Editing an antibody Fv against the Veg protein

The target is the Veg protein from Eubacteriales.

Target sequence: MAVQQADINRVRASVSGQLGNKVMIQLDRGRNRVDIQEGVIKGAYPSVFTILVDDENEKNPPQLLSFSYADVLTRDIRMKLC

Starting Fv, with VH and VL each numbered sequentially: VH: QVQLQQSGPRLVRPSQTLSLTCAISGDSINKDGRAWSWIRQSPSRGLEWLGRTLYFDGWVNDYAVSVKSRITVNPDTSRNQFTLQLNSVTPEDTALYYCARTNEGGDPDGFDYWGQGTLVTVSS VL: QSALTQPASVSGSPGQSITISCTGTSSDVGSGGLVTWYQQHPDKAPKVLLYYYRYRPSGVSSRFSGSKSGNTASLTISGLQAEDQADYHCSSVASNVPLVFGGGTKLTVL

The two are predicted to dock like this:
Amino acid sequence: MAVQQADINRVRASVSGQLGNKVMIQLDRGRNRVDIQEGVIKGAYPSVFTILVDDENEKNPPQLLSFSYADVLTRDIRMKLC
Amino acid sequence: QVQLQQSGPRLVRPSQTLSLTCAISGDSINKDGRAWSWIRQSPSRGLEWLGRTLYFDGWVNDYAVSVKSRITVNPDTSRNQFTLQLNSVTPEDTALYYCARTNEGGDPDGFDYWGQGTLVTVSS
Amino acid sequence: QSALTQPASVSGSPGQSITISCTGTSSDVGSGGLVTWYQQHPDKAPKVLLYYYRYRPSGVSSRFSGSKSGNTASLTISGLQAEDQADYHCSSVASNVPLVFGGGTKLTVL
């Protein structure tokens, strides 16, 4: 399935408009496994964006996860505003 | 071990360009999520972030508003270093200048490695 | 607005606990801003004490702890020691403002 530049540009604009906002992220790990985490959209760059995730029970340090805008289109990451 | 080694002149005349270099060992300047900053410190203004170059599948530069019209930060991947150019300096640009690294991906642990500092005096 | 507010100085006696504040806005300290605390001894570069307001890097003493309430982050040093005499800086990076530092706090151990 080909990912079009116009679709990537639309995702980039959407992510950029949500900088600083809290999101629930869902990562598809295959075999119907999904990881659901709360994070904050921290940075939006030309090719990638970052989400700061913090462990709710504080057992792990926070991490800046990076994704391409194409990852949103392929549903490798799904995001929902909180 | 990551080390940042600074070099450049310590005396610059007013209206000239201040140029400093930060050479990196133990890391790669073009590693995804690495941001390479210039920070200065003076008694009157404390620590002041000036700008950075960031590699995230391409180069992105960000500059502080206070110096945006005069500053350029350039990466040099062949020498694994980055530079500061600050144009049209005045005595108010006299400060101790540092280069420093941050991560924009992975561990968000602040400026974790700093250069040794270069005291630059702007004077006639 | 970009400056973070810190007290200019604080002091304490050995063995006491002290707290240094860093006050900003909802867009840099209060929301998902990355607040970092640095210790700086004379003639040395700053060193990270806490990141994301409360996490210690490896090698930093557990005497340093952090908290956040509203738009204020706080650094607490317990069991104050002579070597804690230094300058302390906070910084924040927020999504819609550039990186900023506080004005710095000089800690004197009496």
């Amino acid at each position: 399935m080909a990912v079009q530049q116009a679709d990537i540009n639309r995702v980039r604009a959407s992510v950029s408009g949500q900088l600083g906002n809290k999101v629930m992220i869902q990562l598809d790990r295959g075999r119907n496994r999904v990881d659901i985490q709360e994070g904050v959209i921290k940075g939006a760059y030309p090719s990638v964006f970052t989400i700061l995730v913090d462990d709710e029970n504080e057992k792990n340090p926070p991490q800046l996860l990076s994704f391409s805008y194409a990852d949103v289109l392929t549903r490798d990451i799904r995001m929902k505003l909180c | 071990q990551v080390q940042l080694q600074q070099s450049g002149p310590r005396l610059v005349r007013p209206s000239q360009t201040l140029s400093l270099t930060c050479a990196i060992s133990g890391d790669s300047i073009n590693k995804d999520g690495r941001a390479w900053s210039w920070i200065r410190q003076s008694p009157s203004r404390g620590l002041e972030w000036l700008g950075r170059t960031l590699y995230f599948d391409g180069w992105v530069n960000d500059y502080a508003v206070s110096v945006k019209s005069r500053i350029t930060v350039n990466p040099d991947t062949s020498r694994n270093q980055f530079t500061l150019q600050l144009n049209s300096v005045t005595p108010e640009d006299t400060a101790l200048y540092y280069c420093a690294r941050t991560n924009e991906g992975g561990d968000p642990d602040g400026f974790d490695y700093w250069g040794q500092g270069t005291l630059v005096t702007v004077s006639s | 607005q970009s400056a973070l507010t810190q007290p200019a100085s604080v002091s304490g006696s050995p063995g006491q606990s002290i707290t240094i504040s860093c006050t900003g806005t909802s867009s840099d300290v209060g929301s998902g801003g990355l607040v970092t605390w640095y210790q700086q001894h004379p003639d040395k570069a700053p060193k990270v004490l806490l990141y994301y307001y409360r996490y210690r890097p490896s090698g930093v003493s557990s005497r340093f702890s952090g908290s956040k309430s509203g738009n204020t982050a706080s650094l607490t040093i317990s069991g104050l020691q002579a070597e804690d005499q230094a300058d302390y800086h906070c910084s924040s990076v927020a999504s819609n403002v550039p990186l900023v530092f506080g004005g710095g706090t000089k800690l004197t151990v009496l």

All structures and effects described here are computed predictions, and none has been confirmed by experiment.

1. The first candidate, VH F56I + VH D107S + VL L34Y, is predicted to weaken binding. In the starting design, VH F56 lies against target Y45, V48, T50 and S66, VH D107 hydrogen-bonds to target Q63, and VL L34 rests on target K42 and L52. The edits remove a ring, shorten a polar side chain and enlarge a leucine. The candidate cannot be placed reliably on the target, and no single edit can be blamed.

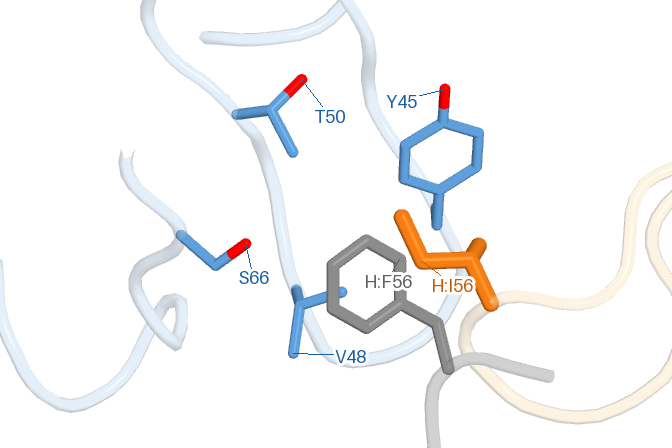
VH F56I beside target Y45, V48, T50 and S66, with the old side chain gray, the new one orange and target residues blue. The close-ups each come from a single predicted structure, whose polar contacts are dashed; some don't hold up in repeat predictions, and the text doesn't count them.

2. With VL Y52D, the modelled interface deteriorates sharply. This CDR-L2 tyrosine covers target L52, D54 and P62. Aspartate yields no dependable pose, plausibly because it strips away nonpolar surface and brings a negative charge close to target D54.

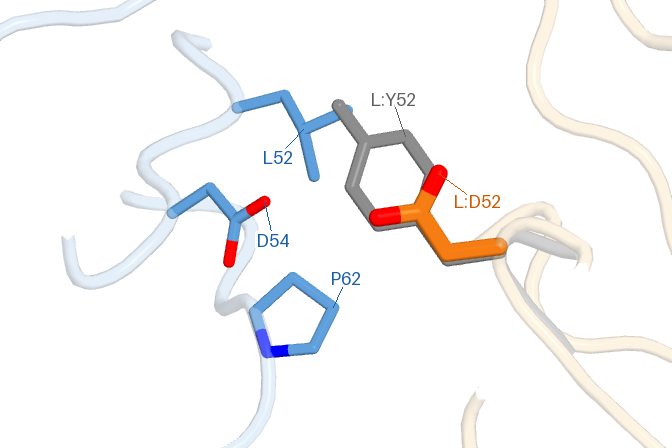
VL Y52D overlaid on the earlier pose, with target L52, D54 and P62.

3. VH L54F is predicted to be very harmful. The leucine, in CDR-H2, sits against target Y45. Pairing two aromatic rings is chemically reasonable, yet the placement of the Fv becomes uncertain, which suggests that the larger, flatter side chain does not fit here.

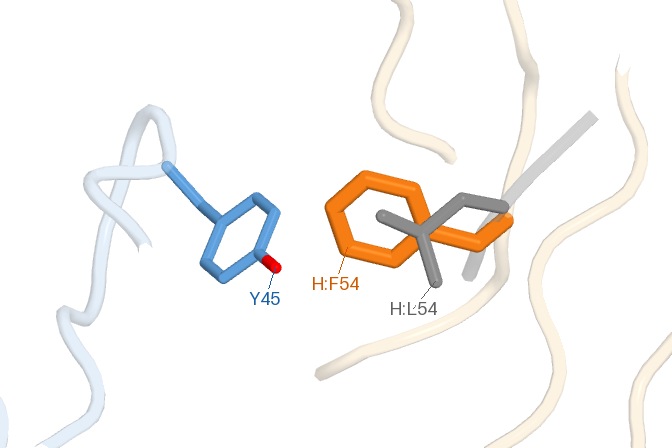
VH L54F next to target Y45.

4. VH G106F + VL Y51A + VL Y52Q is predicted to weaken binding greatly. VH G106, in CDR-H3, shares a backbone hydrogen bond with target L64. The framework residue VL Y51 lies on target P61 and P62, and VL Y52 also reaches the latter. Aromatic rings pack well on prolines, so losing both could be costly, but with three edits and no trustworthy pose their effects cannot be separated.

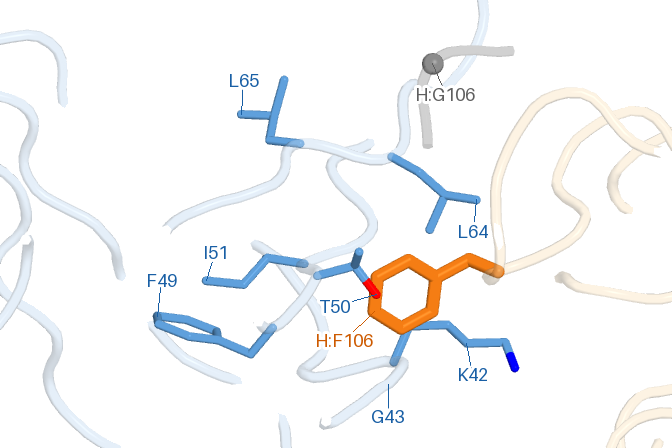
VH G106F overlaid on the earlier pose, among target residues including K42, T50 and L64.

5. The modelled interface deteriorates with VL Y51R + VL V93Y + VL S95G. Besides replacing the ring on the target prolines, this changes two CDR-L3 residues: V93, whose backbone hydrogen-bonds to target K42, and S95, which touches target L19 and bonds to the backbone of target G20. Glycine has no hydroxyl to offer, but the new contacts are too uncertain to show which edit matters.

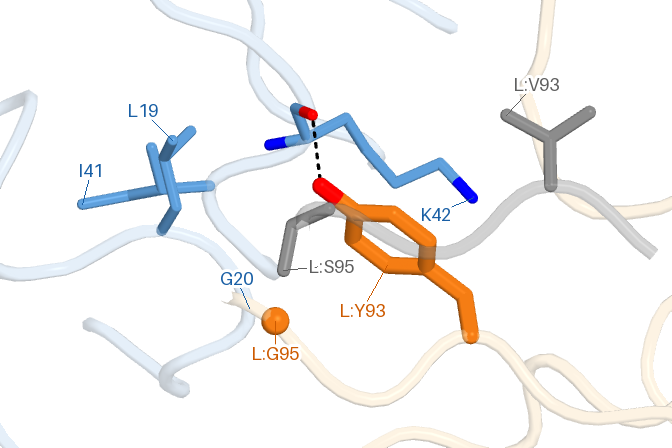
VL S95G and VL V93Y with target L19, G20, I41 and K42.

6. VH G106Y, made alone, is predicted to be very harmful. Glycine brings its backbone up to that of target L64, whereas tyrosine leaves no convincing pose. The loop probably has little room for a ring, or needs a conformation that favors glycine. The same could apply to the phenylalanine in candidate 4.

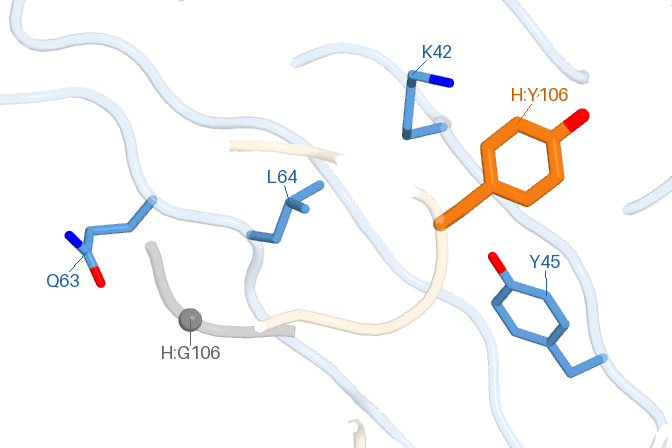
VH G106Y overlaid on the earlier pose, with target K42, Y45, Q63 and L64.

7. Next along the loop, VH D107Y is predicted to weaken binding. The aspartate hydrogen-bonds to target Q63, and the tyrosine's contacts cannot be established. A compact polar group may suit this spot better than a bulky ring. The starting Fv remains the best design so far.

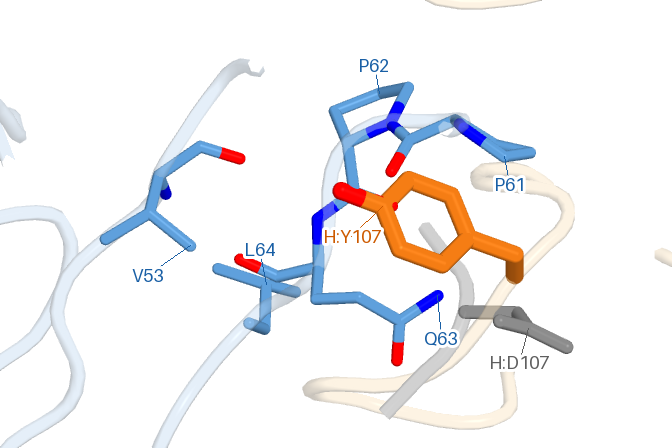
VH D107Y overlaid on the earlier pose, with target V53 and P61 through L64.

8. With VH V60D, the modelled interface improves, and this becomes the best design so far. Aspartate keeps valine's contact with target P46, so this CDR-H2 position apparently need not be hydrophobic. Elsewhere, the backbone of VH D57 gains a hydrogen bond to target S47, and VL S95 now touches target K42 and bonds to its backbone. The benefit may come from a subtle reseating of the Fv.

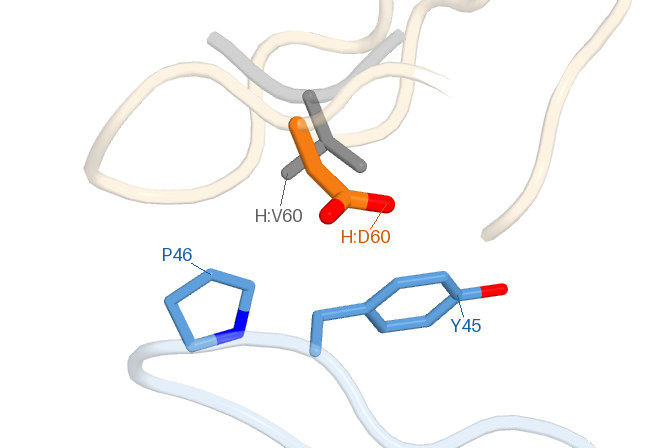
VH V60D beside target Y45 and P46.

9. Added to that design, VH N103L is predicted to weaken binding severely. The asparagine only grazes target L64, yet leucine leaves the complex without a reliable pose. So slight a contact does not explain the loss, though the polar side chain might help shape CDR-H3.

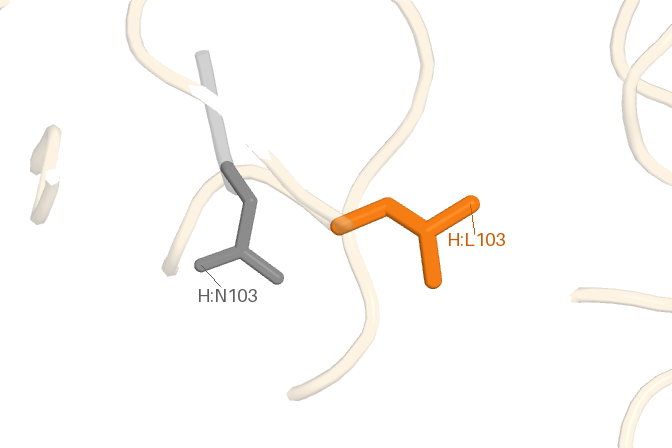
VH N103L overlaid on the earlier pose, with no target residue near enough to draw.

10. VL G32N is predicted to be very harmful. This CDR-L1 glycine has no consistent contact with the target, and with asparagine the docking becomes uncertain. No direct interaction accounts for that, so the cause may lie in loop geometry that requires glycine.

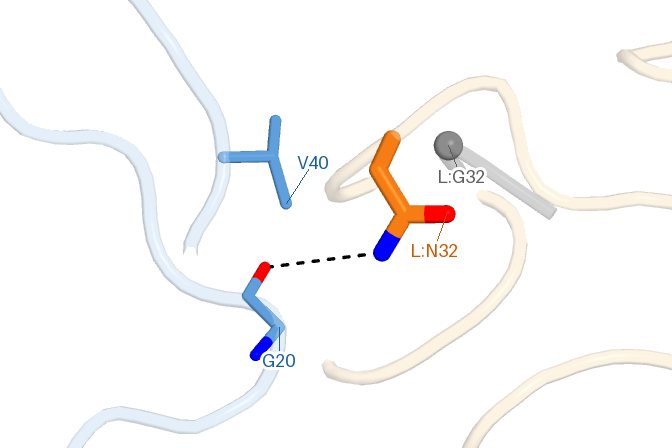
VL G32N with target G20 and V40.

11. VH G58E is predicted to strengthen binding. Where glycine makes no lasting contact, glutamate reaches from CDR-H2 to lie against target P46 and S47 and hydrogen-bond to the serine. The bond from the VH D57 backbone to that serine disappears, but the new contacts seem to outweigh it. The edit joins VH V60D in the best design so far.

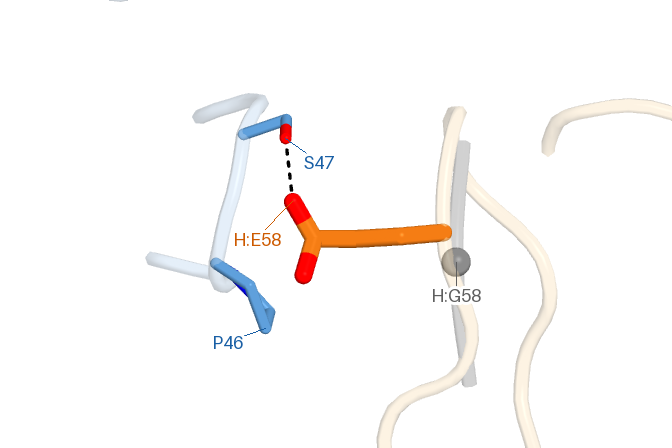
VH G58E beside target P46 and S47.

12. With VL V97G, the modelled interface deteriorates badly. Neither residue at this CDR-L3 position engages the target consistently, but contacts change elsewhere. VH E58 stops packing against target S47, VL S95 leaves target L19, and VH D107 loses its bond to target Q63. In exchange, VH P108 meets target L52 and VL S31 bonds to the backbone of target G20. The valine may therefore support the loops indirectly.

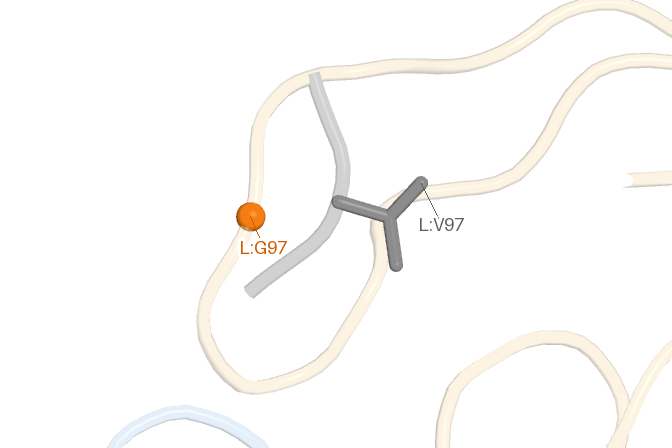
VL V97G, with no target residue near enough to draw.

13. VH P108V + VL V29N + VL G33S is predicted to be helpful, and all three edits enter the best design so far. VH P108 rests on target P62 and L64, contacts that valine gives up. In CDR-L1, two previously unengaged positions come into play: VL N29 lies against target K22 and hydrogen-bonds to the backbones of target K22 and C82, while VL S33 brushes target V40 and L52. The pose shifts as well. VH L54 and F56 gain target P46, the phenylalanine leaves target T50 and S66, and VH D57 takes over the bond to target S47 from VH E58. An amide pairing with exposed backbone is an appealing explanation, but no candidate isolates it.

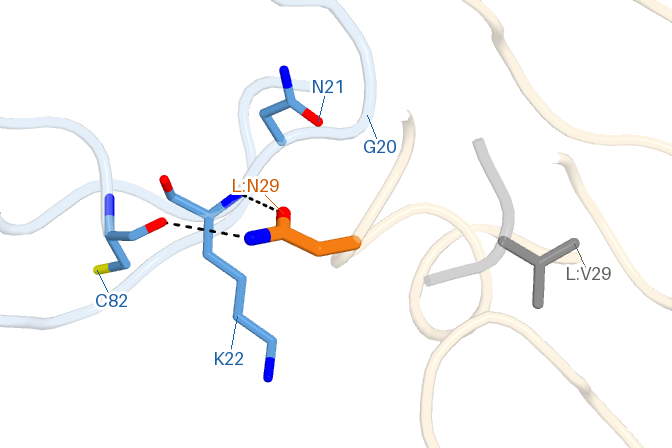
VL V29N with target G20, N21, K22 and C82, the old binder overlaid on the new pose.

14. VL N29L + VL Y52L + VL R54K is predicted to weaken binding greatly. Leucine cannot reproduce the side-chain hydrogen bonds of VL N29, and lacks the broad ring that VL Y52 now presents to target K42, L52 and P62. VL R54 forms a salt bridge with target D54 and touches target E56; lysine keeps the charge but has fewer ways to hydrogen-bond. Any of these could contribute, and no reliable pose emerges to distinguish them.

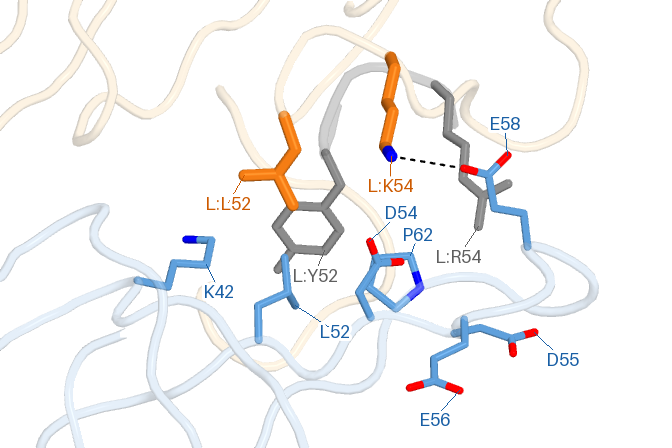
VL Y52L and VL R54K among target residues including K42, L52, D54, E56 and P62.

15. VH G106S is predicted to be harmless, with about the same result as the best design so far, and is not carried forward. In the shifted pose the glycine has no persistent target contact, and serine only skims target L64. VH D107 gains a bond to that residue's backbone, while VH L54 and F56 lose target P46 and VH E104 stops packing against target K42. These changes appear to cancel. The aromatic replacements belong to the earlier pose, so size may not be the only reason serine is tolerated.

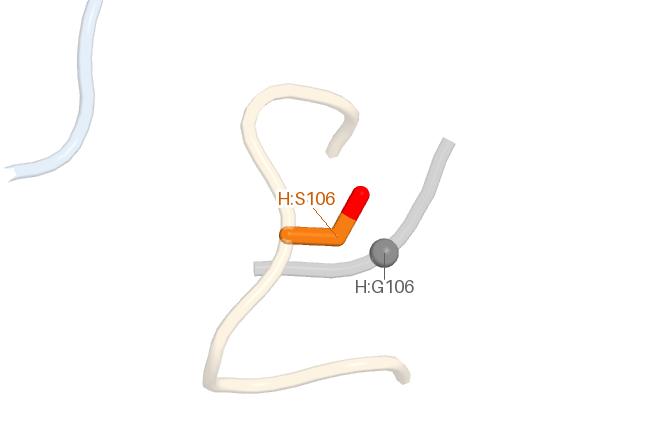
VH G106S, with no target residue near enough to draw.

The best design overall is candidate 13, carrying VH G58E + VH V60D + VH P108V + VL V29N + VL G33S. Its interface is modelled with confidence and is predicted to be far better than the starting one.

Final sequence: VH: QVQLQQSGPRLVRPSQTLSLTCAISGDSINKDGRAWSWIRQSPSRGLEWLGRTLYFDEWDNDYAVSVKSRITVNPDTSRNQFTLQLNSVTPEDTALYYCARTNEGGDVDGFDYWGQGTLVTVSS VL: QSALTQPASVSGSPGQSITISCTGTSSDNGSGSLVTWYQQHPDKAPKVLLYYYRYRPSGVSSRFSGSKSGNTASLTISGLQAEDQADYHCSSVASNVPLVFGGGTKLTVL

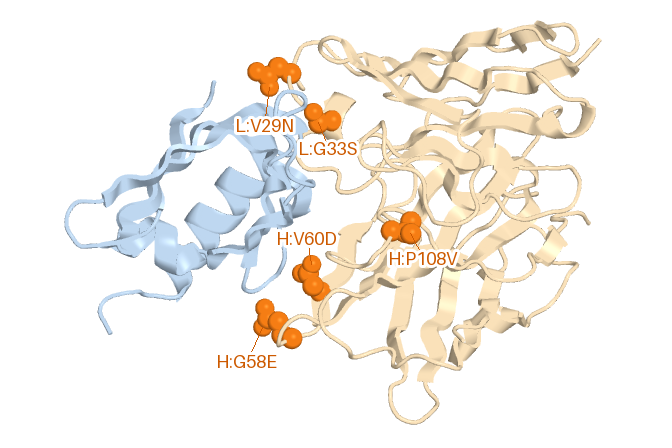
The final complex, with the target pale blue, the binder pale orange and side chains that differ from the start as orange spheres.

Against this target, the predictions favor nonpolar packing bordered by polar and charged partners. Target Y45, P46 and V48 take a leucine at VH 54 and a phenylalanine at VH 56. Acidic residues flank them: VH D57 bonds to target S47, and VH E58 and D60, each helpful as a single edit, lie on target P46, with VH D60 also forming a salt bridge to target R12 in the final model. Target K42 pairs with VH E104 and D109, neither tested by an edit, while VL L34 and Y52 cover it and target L52.

On the VL side, the models favor an aromatic ring at position 52 and positive charges, VL R54 and K68, opposite target D54 and E56, with hydrogen bonds from VL Y55 and Y53. Exposed target backbone at S16, G17, G20, K22 and C82 is met by small or polar residues at VL 29 to 31, 95 and 96.

The predictions disfavor aromatic replacements at VH 54, 106 and 107, at least in the starting pose, and aspartate at VL 52. They also favor keeping VH N103, VL G32 and VL V97, where the edits tried are very costly despite little or no direct contact with the target.